Side-chain swaps in an antibody Fv against an ACT domain-containing protein

The target was an ACT domain-containing protein from unclassified Chloroflexota: MAEVDDWITVAIIPPWGPNTIQRLWSKLNDAGIESSTYLDQETGRVLLRVHASEVRRAQEIAAQVGP

The starting Fv, with VH and VL each numbered sequentially, was: VH: QVQLVQSGAEVKKPGASVKVSCKASGYTFTDYFMNWVRQAPGQGLEWIGVINPENGKTWLDQKFKDRVTITVDKSTSTAYMELSSLRSEDTAVYYCARINDDIWAFDYWGQGTLVTVSS VL: EIVLTQSPATLSLSPGERATLSCRASESVQLFFRDILNWFQQKPGQPPKLLIHAVSNLASGVPSRFSGSGSGTDFTLTISSLEPEDFAVYFCQQISDLPITFGGGTKVEIK

A model of the two together, with the target as the first chain:
């Protein structure tokens, strides 16, 4: 039985970073990693989240994508 | 070729307002956030705020929020920064600077606009 | 607010010498699993010019004698062999949190 997965934030993208969001999302999809986004209305930051079981894989992908 | 061209120097008295323009060319204006930064004579750089030109949303340094208005005119690809209730310590060169989403840095700057506030 | 402290304030060197400029952040500048620390060069009467983004990436057209390094809160700009055009003021910048902040600058001047 797999552990119940919480959503864990693995990237915080500033409001001027929509191209970065798109690149990260595309790479996560290619790797088969489900993700969700949360928009912080006050700061305009987007929190990209994955299931806890995918955090390490997602972090490795994020390291390849961002600035 | 990306270019940011700012309006000319201004001399103002305390209590007045100034509106500095920054006309962008060579790229799609609404694709890149525009920042405003100032530099007092002989001093460092001080960030004022940033605007999303697509929707006009701004984020301002708290110390300016009551005196600064940042706007855009999409039809002329021009950003504006208006500073009101001017004081002598507002004497500075004011810069616009584009932030690049691919590298998260200010890759192009305007030439600067000197605003002098003196009685 | 993240404070960036640059040292030394002034660095007096001759052409051909190695320059090492320090920038220390009061807290992490990490965003997106990398440190987002930029370096700019500014000459009198000119706007700042981007040299390095994300600690160590040279901006387009920047000579390879410029390099950046560091991690956490401690960052360094190095000019391996100073050229006459390198005598200028250098600023570090963080954009990881608002307000965006700059270091106070290091003036590299001819000895």

Every structure and binding outcome described here was computed, not measured.

Round 1 combined VH Phe33Leu with VL Phe33Val, Ile36Glu and Asp97Phe. VH Phe33 had rested on target Pro15 and Trp16, and VL Phe33 on target Val10, Ala11, Gln59 and Ala62. VL Ile36 had grazed target Pro67, and VL Asp97 had formed a salt bridge with target Arg45. What the swaps did was sharply reduce predicted binding. No reliable pose emerged, and losing two rings and a charge pair may have been too much at once.

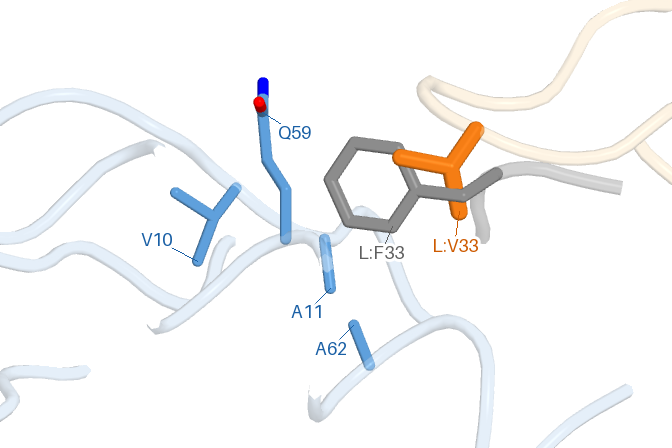
VL Phe33Val beside target Val10, Ala11, Gln59 and Ala62, with the old side chain gray, the new one orange and target residues blue. Throughout, dashed lines are the polar contacts of just the one model drawn; the discussion ignores those that don't recur across predictions.

Round 2 tried VH Trp104Ile, replacing a ring that lay against target Pro14, Trp16, Thr20 and Pro67. This binder was predicted to underperform its parent, still the starting design. It could not be placed with confidence; perhaps the beta-branched isoleucine fitted this loop poorly.

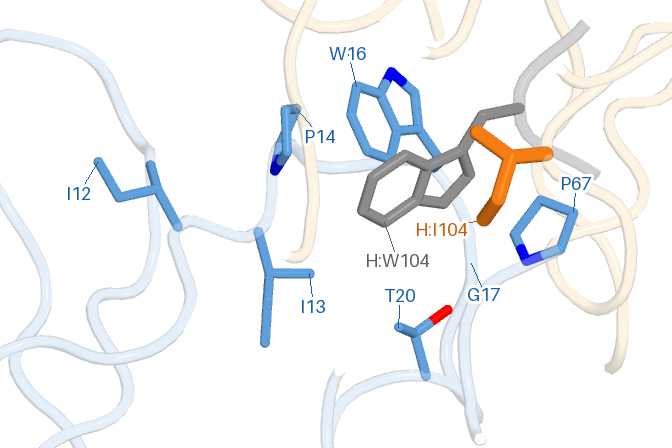
VH Trp104Ile with target Pro14, Trp16, Thr20 and Pro67.

Round 3 made VL Phe32Tyr, Phe33Trp, Ile36Val and Leu98Tyr. VL Phe32 had nestled among target residues including Ile13, Leu24 and Ala62, beside the patch under VL Phe33. VL Ile36 had skimmed target Pro67, and VL Leu98 had touched target Trp16. With these swaps, modelled binding weakened. The pose was uncertain, but larger, more polar rings may have suited that mostly nonpolar surface less well.

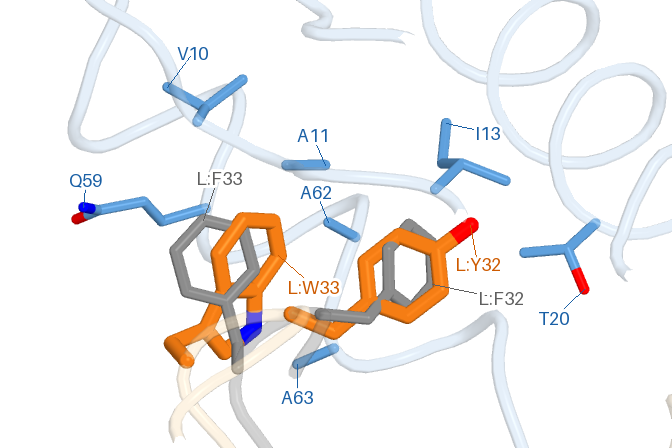
VL Phe32Tyr and Phe33Trp with target Val10, Ile13, Gln59 and Ala62.

Round 4 introduced VL Leu98Glu, where the leucine had leaned on target Trp16. Its effect was to boost predicted binding, and the variant became the parent. Glutamate kept that contact, plausibly through its methylene groups while its charge faced water. VH Phe33 gained contact with target Pro18 and VH Val50 with target Trp16, and VH Asp101 added a hydrogen bond to target Asn19. VL Leu31 and Phe32 lost some packing, suggesting that the Fv had resettled.

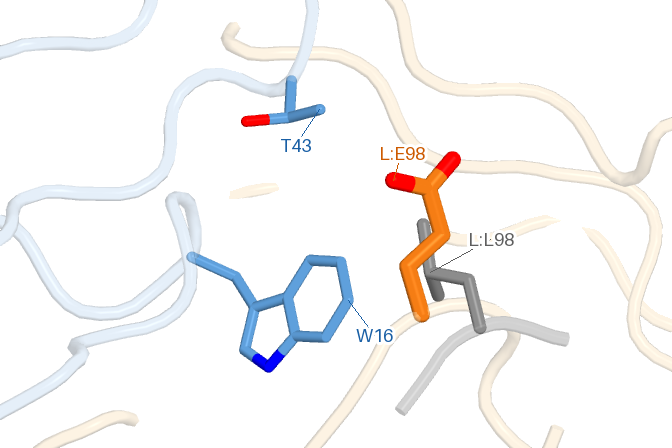
VL Leu98Glu with target Trp16 and Thr43.

Round 5 joined VH Phe33Leu to VL Arg34His, Glu98Tyr and Ile100Trp. VL Arg34 had hydrogen-bonded to the backbone of target Ala63 and Pro67, and the other three had all touched target Trp16. The resulting binder fell far short of the parent in predicted binding. No dependable pose was found, possibly because so much changed around that tryptophan.

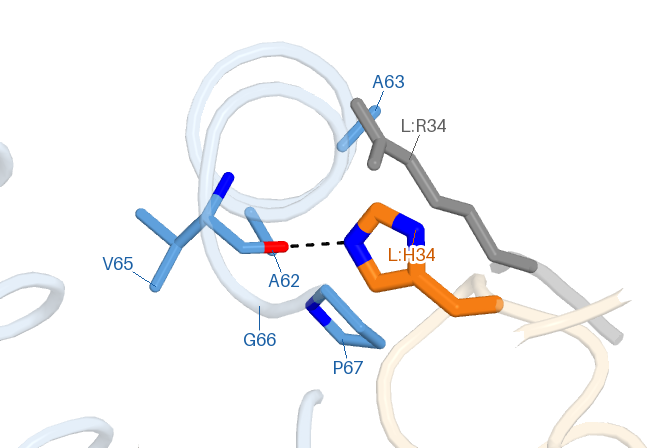
VL Arg34His with target Ala63, Gly66 and Pro67.

Round 6 made VH Ile99Thr, Asp102Glu and Ile103Leu, plus VL Ser96Ala. VH Ile99 had pressed on target Trp16 and VH Asp102 had paired with target Arg23, while the other two had brushed target Pro67 and Pro14, respectively. With these changes, computed binding weakened greatly. The light touches persisted, but the threonine hardly reached Trp16, the glutamate made no salt bridge, and VH Asp101 lost a hydrogen bond to target Thr20. Keeping the charge was apparently not enough to keep the ion pair.

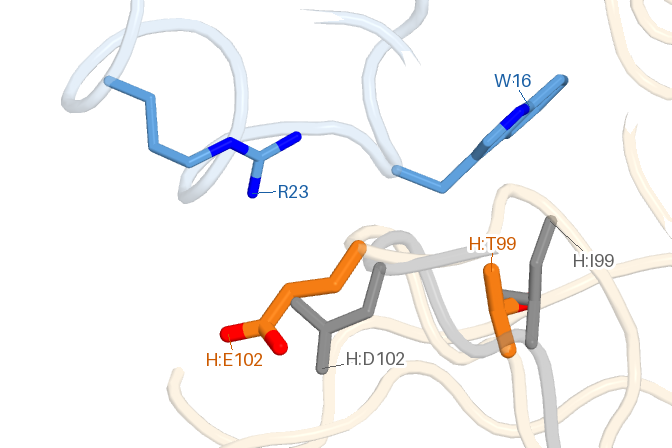
VH Asp102Glu and Ile99Thr with target Trp16 and Arg23.

Round 7 combined VH Asp102Gln and Ile103Arg with VL Phe33Ala and Ile36Leu. VH Asp102 had paired with target Arg23, VL Phe33 had covered target Gln59, Ala62 and Ala63, and both isoleucines had bordered target Pro67. What this set did was cut predicted binding severely. The salt bridge disappeared, the alanine made no lasting contact, and VH Asp101 lost hydrogen bonds to target Thr20. Any of these losses could have contributed.

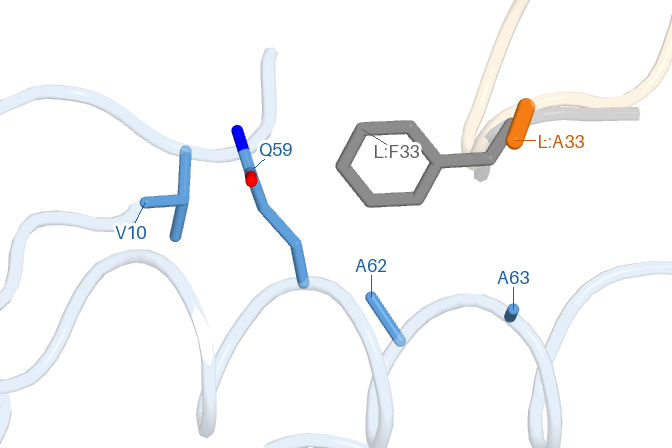
VL Phe33Ala with target Val10, Gln59, Ala62 and Ala63.

Round 8 made VH Trp104Leu with VL Arg34Lys, Ile95Val and Ser96Ile. VH Trp104 had lain against target Pro14, Trp16, Gly17 and Pro67 and hydrogen-bonded to target Thr20. VL Arg34 had bonded to the target backbone at Ala63 and Pro67, and VL Ile95 through its own backbone to target Trp16, while VL Ser96 had grazed target Pro14. The binder carrying these swaps was predicted to outperform the parent by a wide margin, and replaced it.

VL Val95 kept the backbone bond, but the other new side chains touched the target only lightly. VL Phe32 left target Ile13 and gained target Val10, Ala11 and Ala58. Reduced bulk may have let that ring seat better, although the contacts did not fully explain the gain and no single swap could be credited.

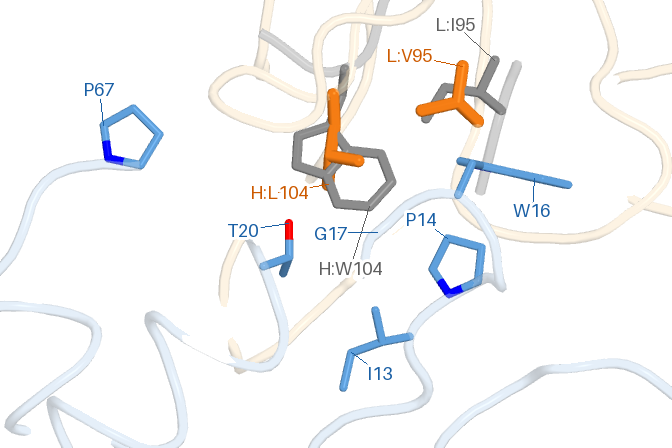
VH Trp104Leu and VL Ile95Val with target Pro14, Trp16, Thr20 and Pro67.

Round 9 tried VL Phe33Gly, at a ring that now covered target Val10, Ala58, Gln59 and Ala62. With glycine, predicted binding dropped steeply. The position no longer held any stable contact, so the likely cost was lost nonpolar packing, perhaps along with a floppier loop.

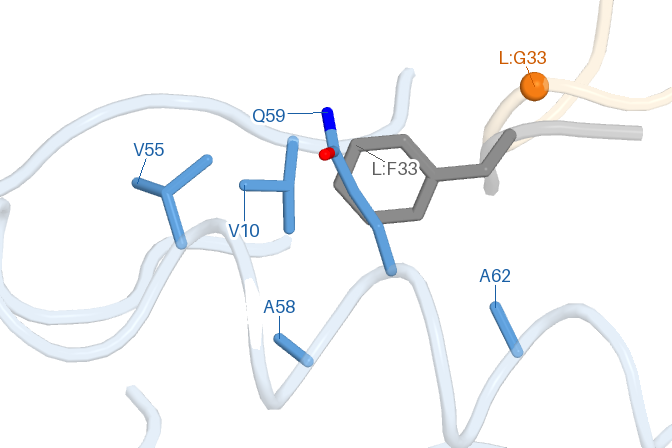
VL Phe33Gly with target Val10, Ala58, Gln59 and Ala62.

Round 10 tested VH Trp59Asp. The tryptophan had rested on target Pro15 and hydrogen-bonded to the backbone of target Thr43. The swap's effect was to reduce modelled binding greatly. No trustworthy pose remained, probably because aspartate offered neither a flat face for the proline nor a side-chain hydrogen-bond donor.

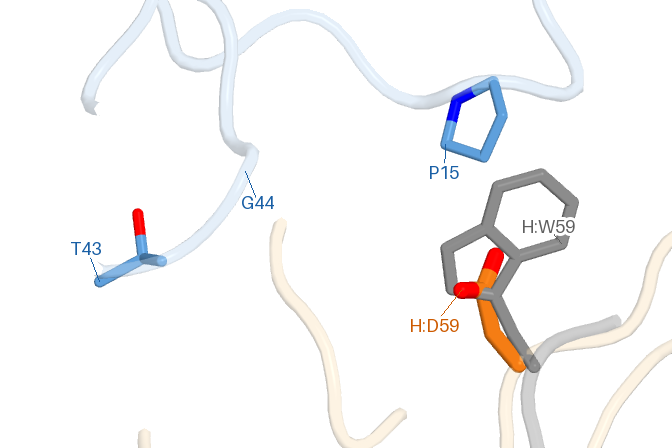
VH Trp59Asp with target Pro15, Thr43 and Gly44.

Round 11 combined VH Phe33Val and Lys57Met with VL Lys34His and Asp97Gln. VH Phe33 had spanned target Pro15, Trp16 and Pro18, and VL Asp97 had paired with target Arg45. VH Lys57 had brushed target Gln41, and VL Lys34 target Ala62, Val65 and Gly66. This binder trailed the parent badly in predicted binding. The valine kept only Trp16, the methionine made no steady contact, and the salt bridge was gone. New packing of the histidine against target Ala63 and Gly66 apparently did not compensate.

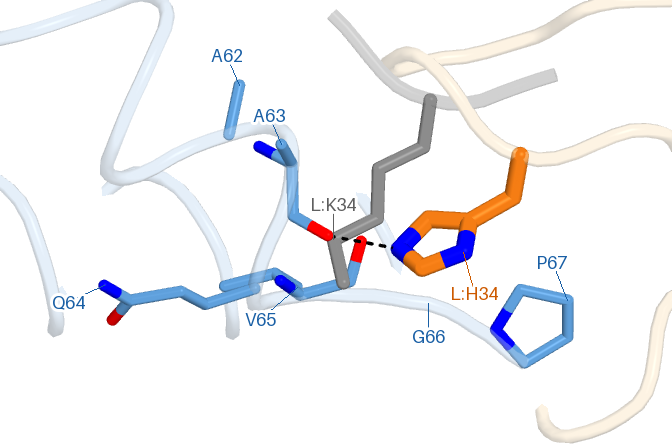
VL Lys34His with target Ala62, Ala63, Val65 and Gly66.

Round 12 made VL Ile96Val, where the isoleucine had just reached target Ile12 and Pro14. With valine, computed binding held about steady, and the parent was kept. The same faint contacts remained, suggesting that the extra carbon mattered little.

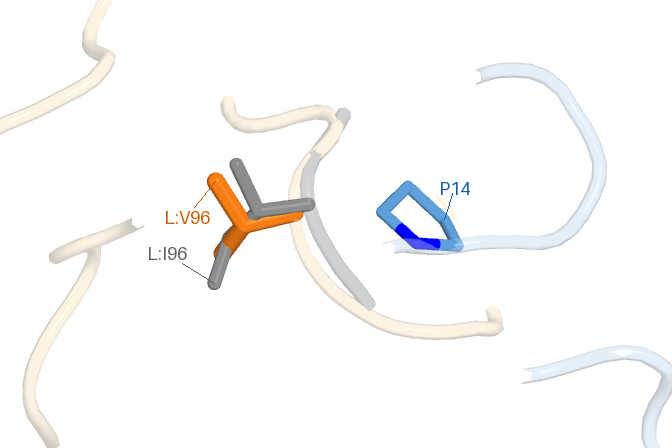
VL Ile96Val with target Pro14.

Round 13 tried VL Ile100Tyr, at a side chain set against target Trp16. What it did was lower predicted binding drastically. The complex could not be modelled confidently; the long, rigid ring may have crowded the space that Trp16 needed.

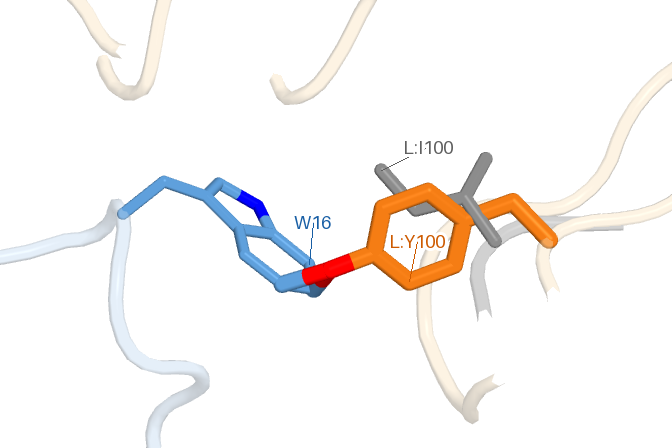
VL Ile100Tyr with target Trp16.

Round 14 tested VL Phe32Leu. The ring had sat among target Val10, Ala11, Leu24, Leu28, Ala58 and Ala62. The leucine variant was predicted to bind far less well than the parent. It touched target Thr20, Leu24, Ala62 and Gly66 but missed the rest of the pocket, and VH Asp101 lost backbone hydrogen bonds with Thr20. The site seemed to need the ring's size and shape as well as its hydrophobicity.

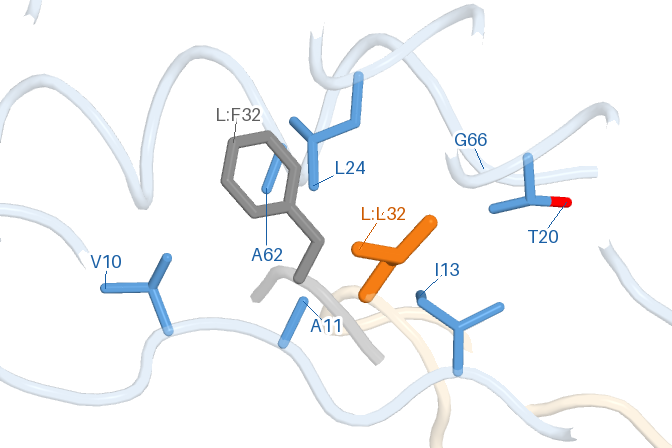
VL Phe32Leu with target Val10, Ala11, Thr20, Leu24 and Ala62.

Round 15 joined VH Phe33Leu to VL Phe32Leu, Phe33Asp and Asn57Asp. The VH ring had covered target Pro15, Trp16 and Pro18, both VL rings had met target Val10, Ala58 and Ala62, and VL Asn57 had made no consistent contact. With these swaps, modelled binding weakened severely, and no clear pose emerged. VL Phe32Leu had already been costly alone, and a charge on the nonpolar patch probably added to the damage.

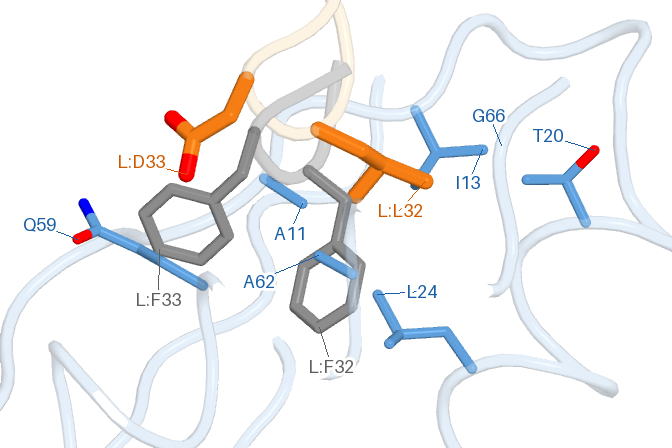
VL Phe32Leu and Phe33Asp with target Ala11, Leu24, Gln59 and Ala62.

Round 16 made VL Phe33Leu, replacing the ring over target Val10, Ala58, Gln59 and Ala62. Its effect was a large fall in predicted binding. The leucine held only Gln59, and VL Asp97 lost its salt bridge to target Arg45. Like glycine, leucine seemed unable to span the patch.

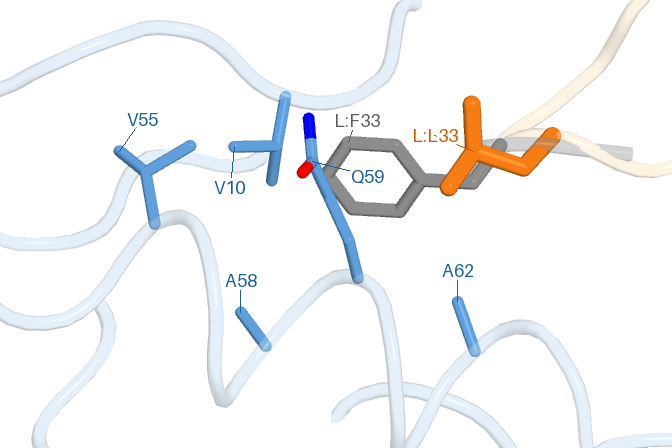
VL Phe33Leu with target Val10, Ala58, Gln59 and Ala62.

The best design overall came from round 8 and carried VH Trp104Leu with VL Arg34Lys, Ile95Val, Ser96Ile and Leu98Glu. It had a confidently modelled interface and was predicted to bind far better than the start. Its sequence was: VH: QVQLVQSGAEVKKPGASVKVSCKASGYTFTDYFMNWVRQAPGQGLEWIGVINPENGKTWLDQKFKDRVTITVDKSTSTAYMELSSLRSEDTAVYYCARINDDILAFDYWGQGTLVTVSS VL: EIVLTQSPATLSLSPGERATLSCRASESVQLFFKDILNWFQQKPGQPPKLLIHAVSNLASGVPSRFSGSGSGTDFTLTISSLEPEDFAVYFCQQVIDEPITFGGGTKVEIK

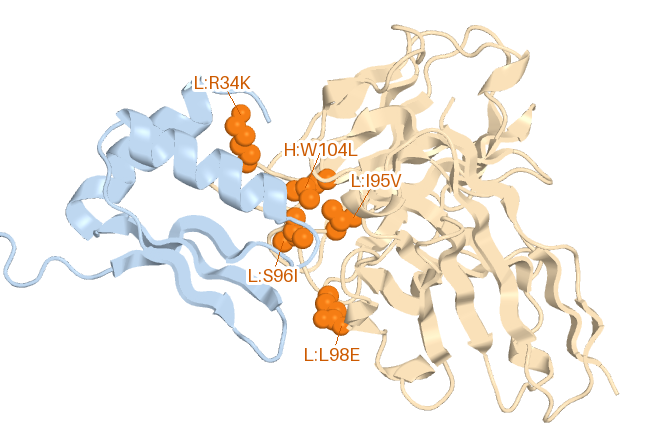
The whole final complex, with the target pale blue, the binder pale orange and side chains that differ from the start as orange spheres.

Against this target, the predictions favored phenylalanine at both VL 32 and VL 33, filling the nonpolar site around target Val10, Leu24, Ala58 and Ala62. They also favored a snug enclosure for target Pro15 and Trp16, built from aromatic VH Phe33 and Trp59 and aliphatic VH Val50, VH Ile99 and VL Ile100. Aspartates supplied the main polar contacts: VH Asp101 to target Asn19 and Thr20, VH Asp102 to target Arg23, and VL Asp97 to target Arg45. Of these positions, only VL 32, VL 33, VL 100 and VH 59 were tested singly.

Glutamate was preferred to leucine at VL 98, and isoleucine and valine served about equally at VL 96. Leucine at VH 104 was favored as part of a set, whereas isoleucine alone was disfavored. The predictions argued against shrinking either VL phenylalanine, putting aspartate at VH 59 or a bulky ring at VL 100 and, less directly, disturbing either salt bridge.